Designing a minibinder against a Leptospira CENP-V/GFA domain protein

A tryptophan in a loop near the C-terminal end marks this site on the target, a CENP-V/GFA domain-containing protein from Leptospira, possibly shown here as just one domain. Every structure and binding effect described below is a computational prediction, with nothing measured.

Target: MSLKKYLGSCRCKKVRFEVWIDLTQGTFKCNCTSCIKARFWGASALPENFKYLEGEKEITVYSTRIDGMFCKHCGVGIGGGGDIPEAGGKFIAINLGALDNLDPKEWASAPVSYLDGLHDRWDREPEFISHL

Starting design: DLSGLSREEAIRRLARRLLRFLMRRRDALRPALSDAPGFMALNQFVFNELERMFKAAGVEFKSNAELNRVSQRVARQFAREVRREDQ

Structure prediction before any mutation:
Amino acid sequence: MSLKKYLGSCRCKKVRFEVWIDLTQGTFKCNCTSCIKARFWGASALPENFKYLEGEKEITVYSTRIDGMFCKHCGVGIGGGGDIPEAGGKFIAINLGALDNLDPKEWASAPVSYLDGLHDRWDREPEFISHL
Amino acid sequence: DLSGLSREEAIRRLARRLLRFLMRRRDALRPALSDAPGFMALNQFVFNELERMFKAAGVEFKSNAELNRVSQRVARQFAREVRREDQ
Repeated sequence: MSLKKYLGSCRCKKVRFEVWIDLTQGTFKCNCTSCIKARFWGASALPENFKYLEGEKEITVYSTRIDGMFCKHCGVGIGGGGDIPEAGGKFIAINLGALDNLDPKEWASAPVSYLDGLHDRWDREPEFISHL
Repeated sequence: DLSGLSREEAIRRLARRLLRFLMRRRDALRPALSDAPGFMALNQFVFNELERMFKAAGVEFKSNAELNRVSQRVARQFAREVRREDQ
């Protein structure tokens, strides 16, 4: 596993963060309502590998199935998270669209898991994926 | 006991062992089947556990891509089995 540092921000730049992730380990897209409405293309990160650089208090958390983290000024979602003690504890996923220095070639090359969260079928890909 | 098994058979045996471990803890792991970040966190947990098990057994994966594929299969099998039990 080879972690790389990325810088990220919301659209209005009031929230800034850094995160270490290894995109070669995979990314994901899901067809559930939360991911569709957020246009979420995510990568997992450990909380200890994520750090706010500015504007942590400008984040509002909107919780439905996950704790979504959004800039309260411009609405950009930077990620979401939760806690599953029996599977390693706290976790986050970062919205790749919130990263500032992600090379398009690097992003396009990353593996993608397509998830059918709309039907709670985590064991299969969705029938349709080109719109995700 | 992995004595005398091919590498591929050892991988299958250890993957099945991990699946049984997950199934014994399925009630505590159900949150991983509620959202995409949670499911991907389960995938990472499975990846880490398989890596540990294989190091302990002296079995090596050919690549991280192979380990990822095995890990994804175990996580998907877990999801399938939990759903089957709930029906």

The binder meets the target with three helices. Substitutions always refer to the binder, and each candidate is compared with the parent, the best design so far.

1. With p.Ser34Arg and p.Pro37Phe, the modelled interface improves. Binder Arg34 keeps the backbone hydrogen bond to target Arg65. The new ring in helix 2 retains target Phe28, Ile66 and Ala93 and trades Phe91 for Phe40 and Gly80. Better filling of this hydrophobic pocket is the likely reason, though neither substitution is isolated. This candidate becomes the parent.

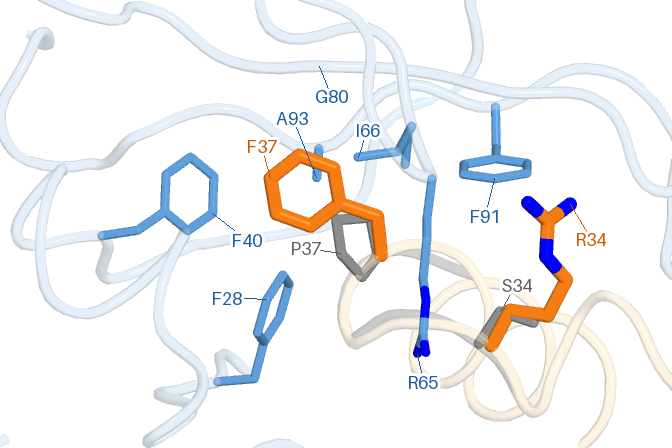
Substitutions p.Pro37Phe and p.Ser34Arg near target Phe40, Arg65 and Ile66, with old side chains gray, new ones orange and target residues blue. Dashes in these pictures mark polar contacts in a single prediction; the text follows the consensus of the predictions, so the two can differ.

2. The pair p.Asp35Tyr and p.Arg76Glu is predicted to bind far more weakly. Binder Tyr35 keeps the aspartate's neighbours, but Glu76 loses the arginine's hydrogen bonds to the backbone of target Tyr114, Trp122 and Arg124. It also puts a negative charge against target Asp123, a plausible source of repulsion.

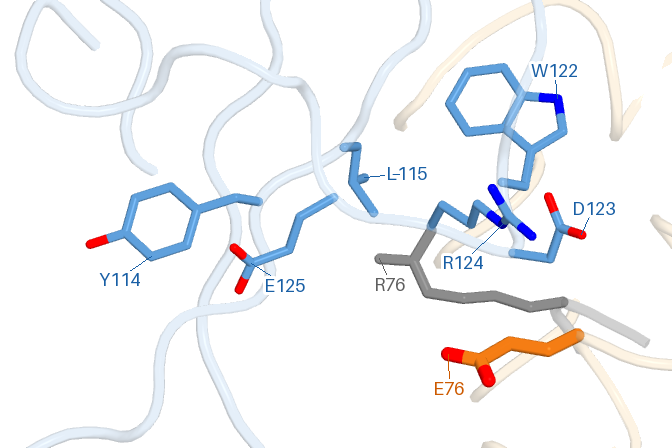
Substitution p.Arg76Glu with target Tyr114, Trp122, Asp123 and Arg124.

3. Combining p.Phe45Trp and p.Asn48Val is expected to hurt. The larger ring finds only target Ala87, as before, and the valine makes no stable contact. Target Gln25 loses its hydrogen bond from binder Gln44 and its packing with helix 3, which may account for the decline.

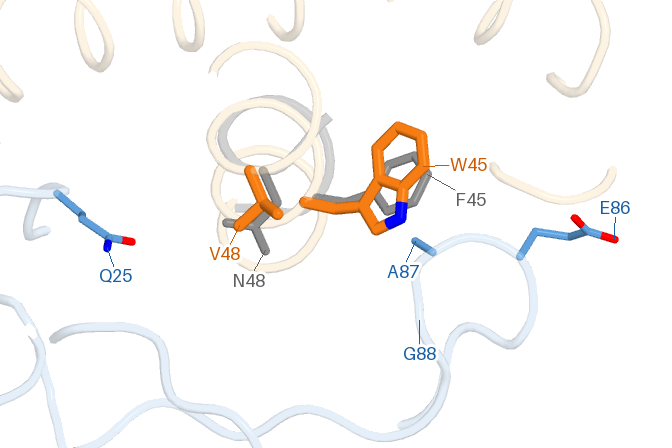
Substitutions p.Phe45Trp and p.Asn48Val with target Gln25 and Ala87.

4. Introducing p.Ala28Gln and p.Asp35Glu leaves the score essentially level. Binder Gln28 still rests on target Glu86, and the longer Glu35 hydrogen-bonds to the backbone of target Arg65 and Ile66. Lost helix 2 packing on target Phe28 may offset this, and the parent stays.

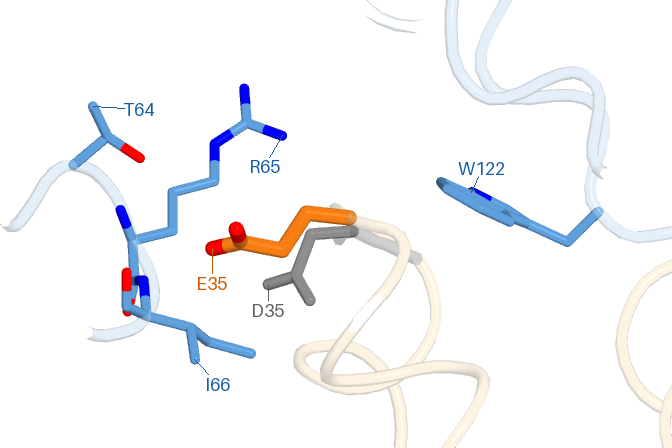
Substitution p.Asp35Glu beside target Arg65 and Ile66.

5. The candidate with p.Ala28Phe, p.Arg34Tyr and p.Ala41Ser underperforms in silico. The three positions keep their respective target partners, Glu86, Arg65 and Phe91, so the contacts do not explain the result. A hydroxyl against the Phe91 ring is one possible cost.

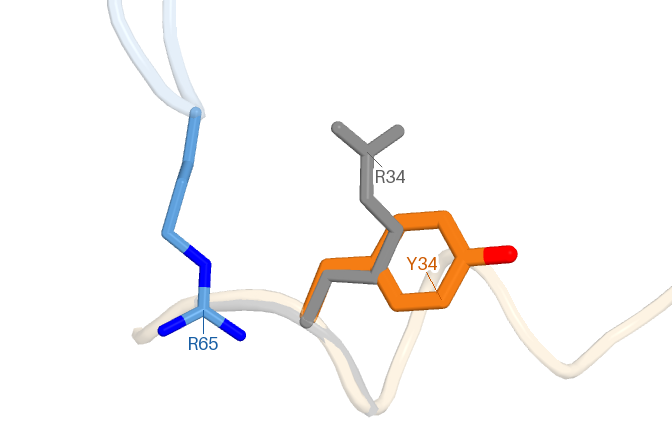
Substitution p.Arg34Tyr beside target Arg65.

6. Together, p.Ala32Thr, p.Ala41Leu and p.Leu42Met make no appreciable difference to predicted binding. Binder Thr32 settles on target Ile84, Leu41 spans target Ile84, Ala87 and Phe91, and Met42 has no lasting partner. This nonpolar patch seems to accept bulk, but helix 2 gives up contacts with target Phe28 and Trp122.

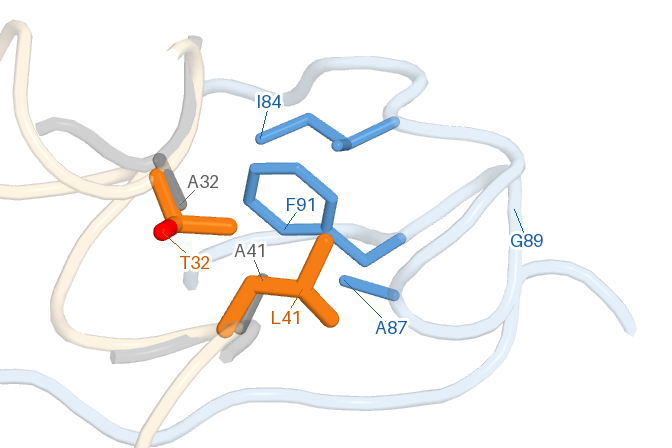
Substitutions p.Ala41Leu and p.Ala32Thr near target Ile84, Ala87 and Phe91.

7. Shortening side chains with p.Met40Ala and p.Asn64Ser is neutral by the score. Binder Ala40 lets go of target Ser113 and Leu115 but keeps Phe28 and gains a backbone hydrogen bond to Ser44. Binder Ser64 preserves the hydrogen bond to target Thr24. Neither longer side chain appears essential.

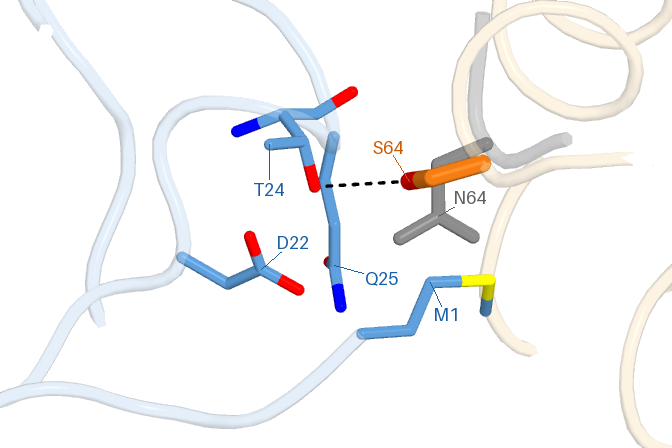
Substitution p.Asn64Ser near target Asp22, Thr24 and Gln25.

8. With p.Leu29Met, p.Gln44Glu and p.Phe47Trp, the modelled interface deteriorates sharply, and the binder can no longer be placed reliably. In the parent, Leu29 lies on target Glu86 and Ala87, while Gln44 and Phe47 both engage target Gln25. New charge and bulk around that glutamine could be responsible, but this is conjecture.

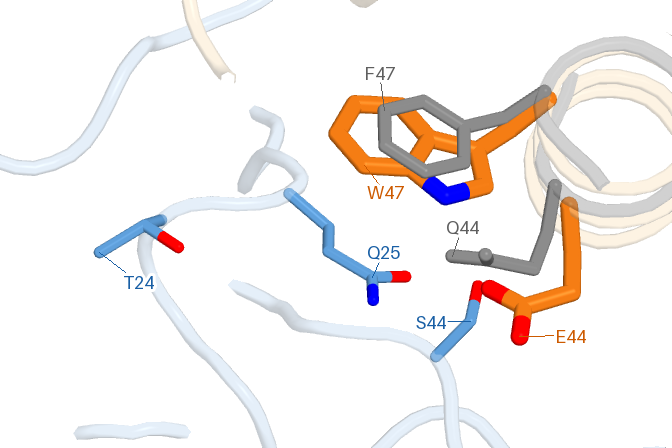
Substitutions p.Gln44Glu and p.Phe47Trp laid onto the parent's pose, near target Thr24, Gln25 and Ser44.

9. A candidate bearing p.Phe37His and p.Met40Ala performs much like the parent in silico. The histidine keeps the phenylalanine's target partners except Gly80, and binder Ala40 again holds target Phe28. A flat ring of similar size apparently serves this pocket, even a more polar one.

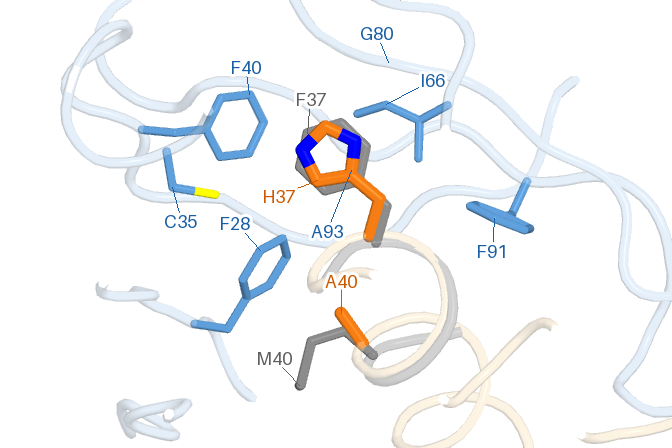
Substitutions p.Phe37His and p.Met40Ala with target Phe28, Phe40, Ile66 and Ala93.

10. Predicted binding holds steady with p.Ala41Ile and p.Arg76Met. Binder Ile41 adds target Ile84 to its Phe91 contact. Met76 forfeits the hydrogen bonds to the target backbone but lies along target Asp123 and Arg124. Those bonds therefore seem replaceable, perhaps by a long, flexible chain or by the added packing at binder position 41.

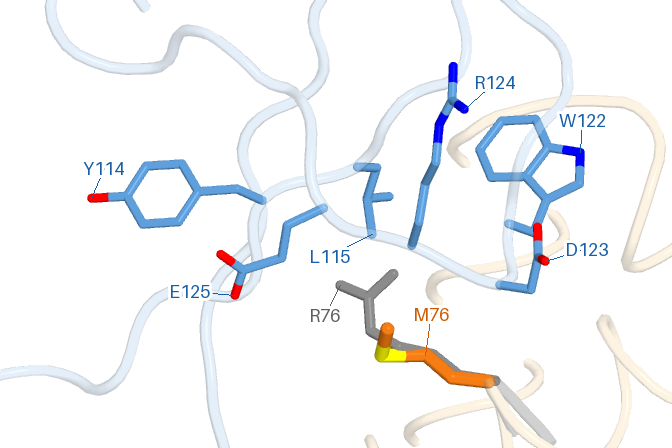
Substitution p.Arg76Met with target Trp122, Asp123 and Arg124.

11. The set p.Leu33Glu, p.Phe37Leu and p.Gln44Asn is inferior by the score. Binder Glu33 loses both the packing and the backbone hydrogen bond with target Trp122, and only grazes the acidic Asp120. Binder Leu37 shifts off target Phe28 and Phe40, and the shorter Asn44 no longer bonds to target Gln25. Any of these could contribute.

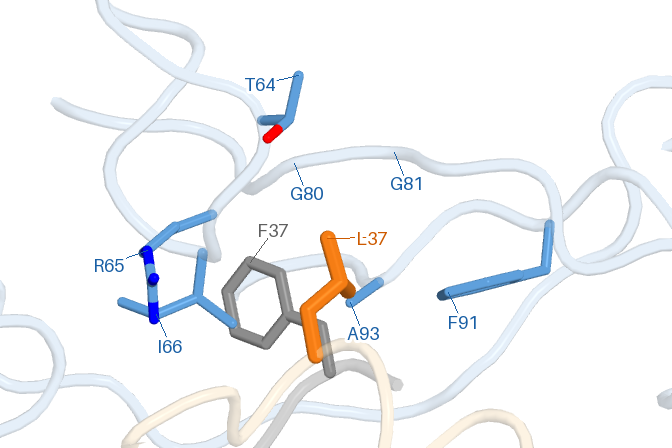
Substitution p.Phe37Leu among target Arg65, Ile66, Gly81, Phe91 and Ala93.

12. Making p.Ala41Ile, p.Asn48Gln and p.Asn64Leu is expected to hurt badly. Binder Gln48 remains peripheral, and Ile41, here on target Ser44 and Phe91, was tolerated in candidate 10. Suspicion falls on Leu64, which touches target Met1 and Thr24 but brings a nonpolar side chain to a polar spot, dropping the Thr24 hydrogen bond and the Gln25 contact.

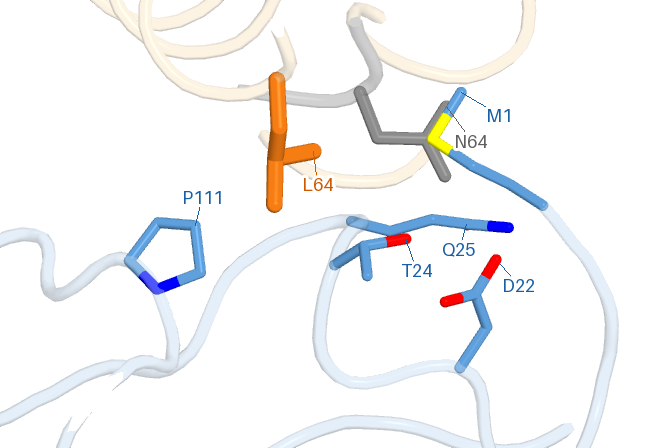
Substitution p.Asn64Leu near target Met1, Thr24 and Gln25.

13. With p.Arg34Gln, p.Asp35Ala and p.Arg76Tyr, the design is predicted to bind more weakly. Binder Gln34 keeps the backbone bond to target Arg65, while Ala35 loses target Ile66. Tyr76 lies on target Trp122 and Asp123 without the arginine's hydrogen bonds, and its rigid ring may follow this loop less well than methionine does.

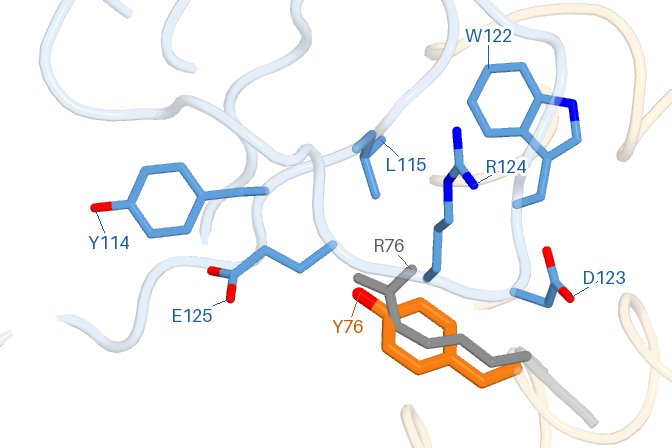
Substitution p.Arg76Tyr with target Tyr114, Trp122, Asp123 and Arg124.

14. The combination p.Ala28Gly, p.Ala65Ile and p.Gln72Val outperforms the parent in silico. Binder Gly28 withdraws from target Glu86. In helix 3, Ile65 packs against target Thr24 and Pro111 and forms a main-chain hydrogen bond with Thr24. Val72 gives up a hydrogen bond to target Ser113 but still packs there and gains Phe28. These branched nonpolar side chains probably seat the helix better, although credit cannot be divided. All three substitutions pass into the new parent.

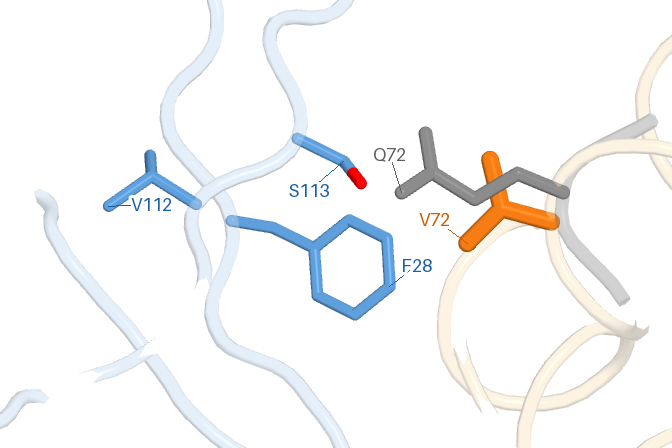
Substitution p.Gln72Val with target Phe28, Val112 and Ser113.

15. The modelled interface deteriorates with p.Leu33Trp, p.Asn68Leu and p.Ala79Tyr. Binder Trp33 keeps the backbone bond to target Trp122 but not the packing, and Tyr79 gains no partners. Leu68 extends from target Gln25 to Gly26 and Pro111, yet binder Val72 comes off target Phe28 and Ser113. The added bulk may displace helix 3.

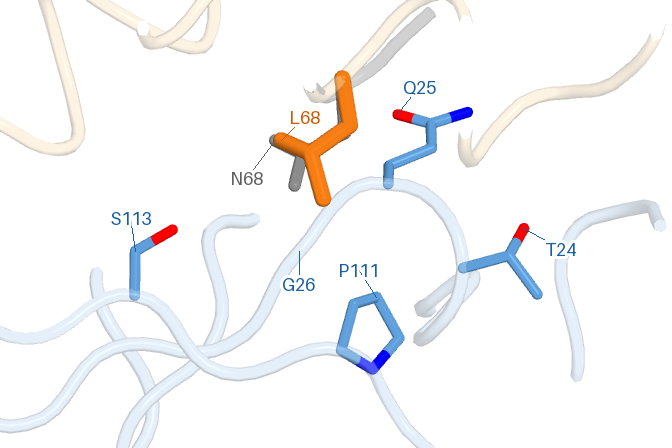
Substitution p.Asn68Leu near target Gln25, Gly26 and Pro111.

16. Carrying p.Asp35Glu, p.Phe37Tyr and p.Val72Thr, this candidate is inferior by the score. Binder Glu35, tolerated earlier, adds contact with target Arg65. Tyr37 brings a hydroxyl into the pocket, exchanging target Gly79 for Phe91, while Thr72 leaves target Phe28 and only brushes Ser113. Either hydroxyl may be unwelcome in these largely nonpolar surroundings.

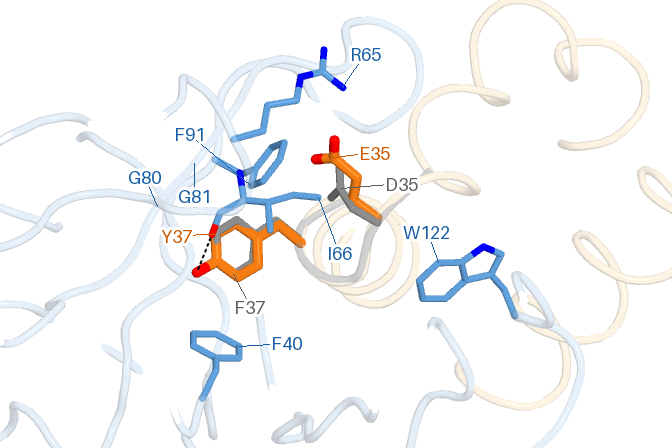
Substitutions p.Phe37Tyr and p.Asp35Glu near target Phe40, Arg65, Ile66 and Phe91.

17. Little changes in silico with p.Arg34Gly and p.Asn64Ser. Even glycine keeps the backbone bond to target Arg65, suggesting that the phenylalanine drove the gain in candidate 1. Binder Ser64 stays on target Thr24 and Gln25 without the asparagine's bond to Asp22, so polarity and fit may matter more than any particular bond. The parent is retained.

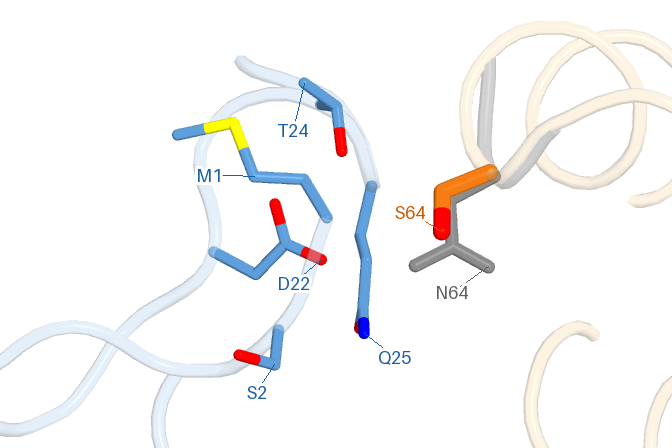
Substitution p.Asn64Ser with target Asp22, Thr24 and Gln25.

18. The pair p.Ala41Lys and p.Arg76Asn is predicted to bind more weakly. Binder Lys41 touches target Ile84, Ala87, Gly88 and Phe91, but carries a charge into a nonpolar patch. Asn76 stays on target Asp123 and loses the bonds to the Tyr114 and Arg124 backbone, probably being too short to compensate as methionine might.

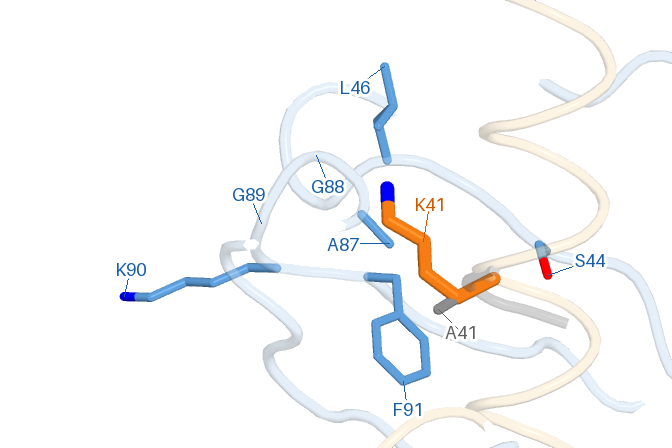
Substitution p.Ala41Lys near target Ala87, Gly88 and Phe91.

The best design is candidate 14, carrying p.Ala28Gly, p.Ser34Arg, p.Pro37Phe, p.Ala65Ile and p.Gln72Val. It is far superior to the start by the score, and its interface is predicted with confidence.

Final design: DLSGLSREEAIRRLARRLLRFLMRRRDGLRPALRDAFGFMALNQFVFNELERMFKAAGVEFKSNIELNRVSVRVARQFAREVRREDQ

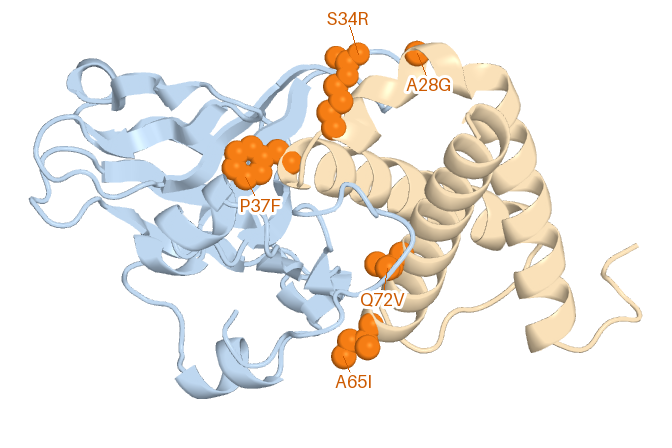
The final complex, with the target pale blue, the binder pale orange and side chains that differ from the start as orange spheres.

The predictions favor a compact ring at binder position 37, in the pocket of target Phe40, Ile66 and Ala93, with phenylalanine preferred and histidine tolerated. They favor branched nonpolar residues at binder positions 65 and 72, against target Pro111 and Phe28, and Leu33 on target Trp122. Binder position 76 suits a long, flexible arginine or methionine beside target Asp123, position 64 a small polar residue near target Thr24, and position 41 a nonpolar one on target Phe91. Binder position 34 works through its backbone, and position 40 tolerates alanine.

Since substitutions came in groups, the cautions are inferences. The predictions argue against acids at binder positions 33 and 76, leucine at 64, hydroxyls at 37, 41 and 72, lysine at 41, and disturbing the binder residues that surround target Gln25.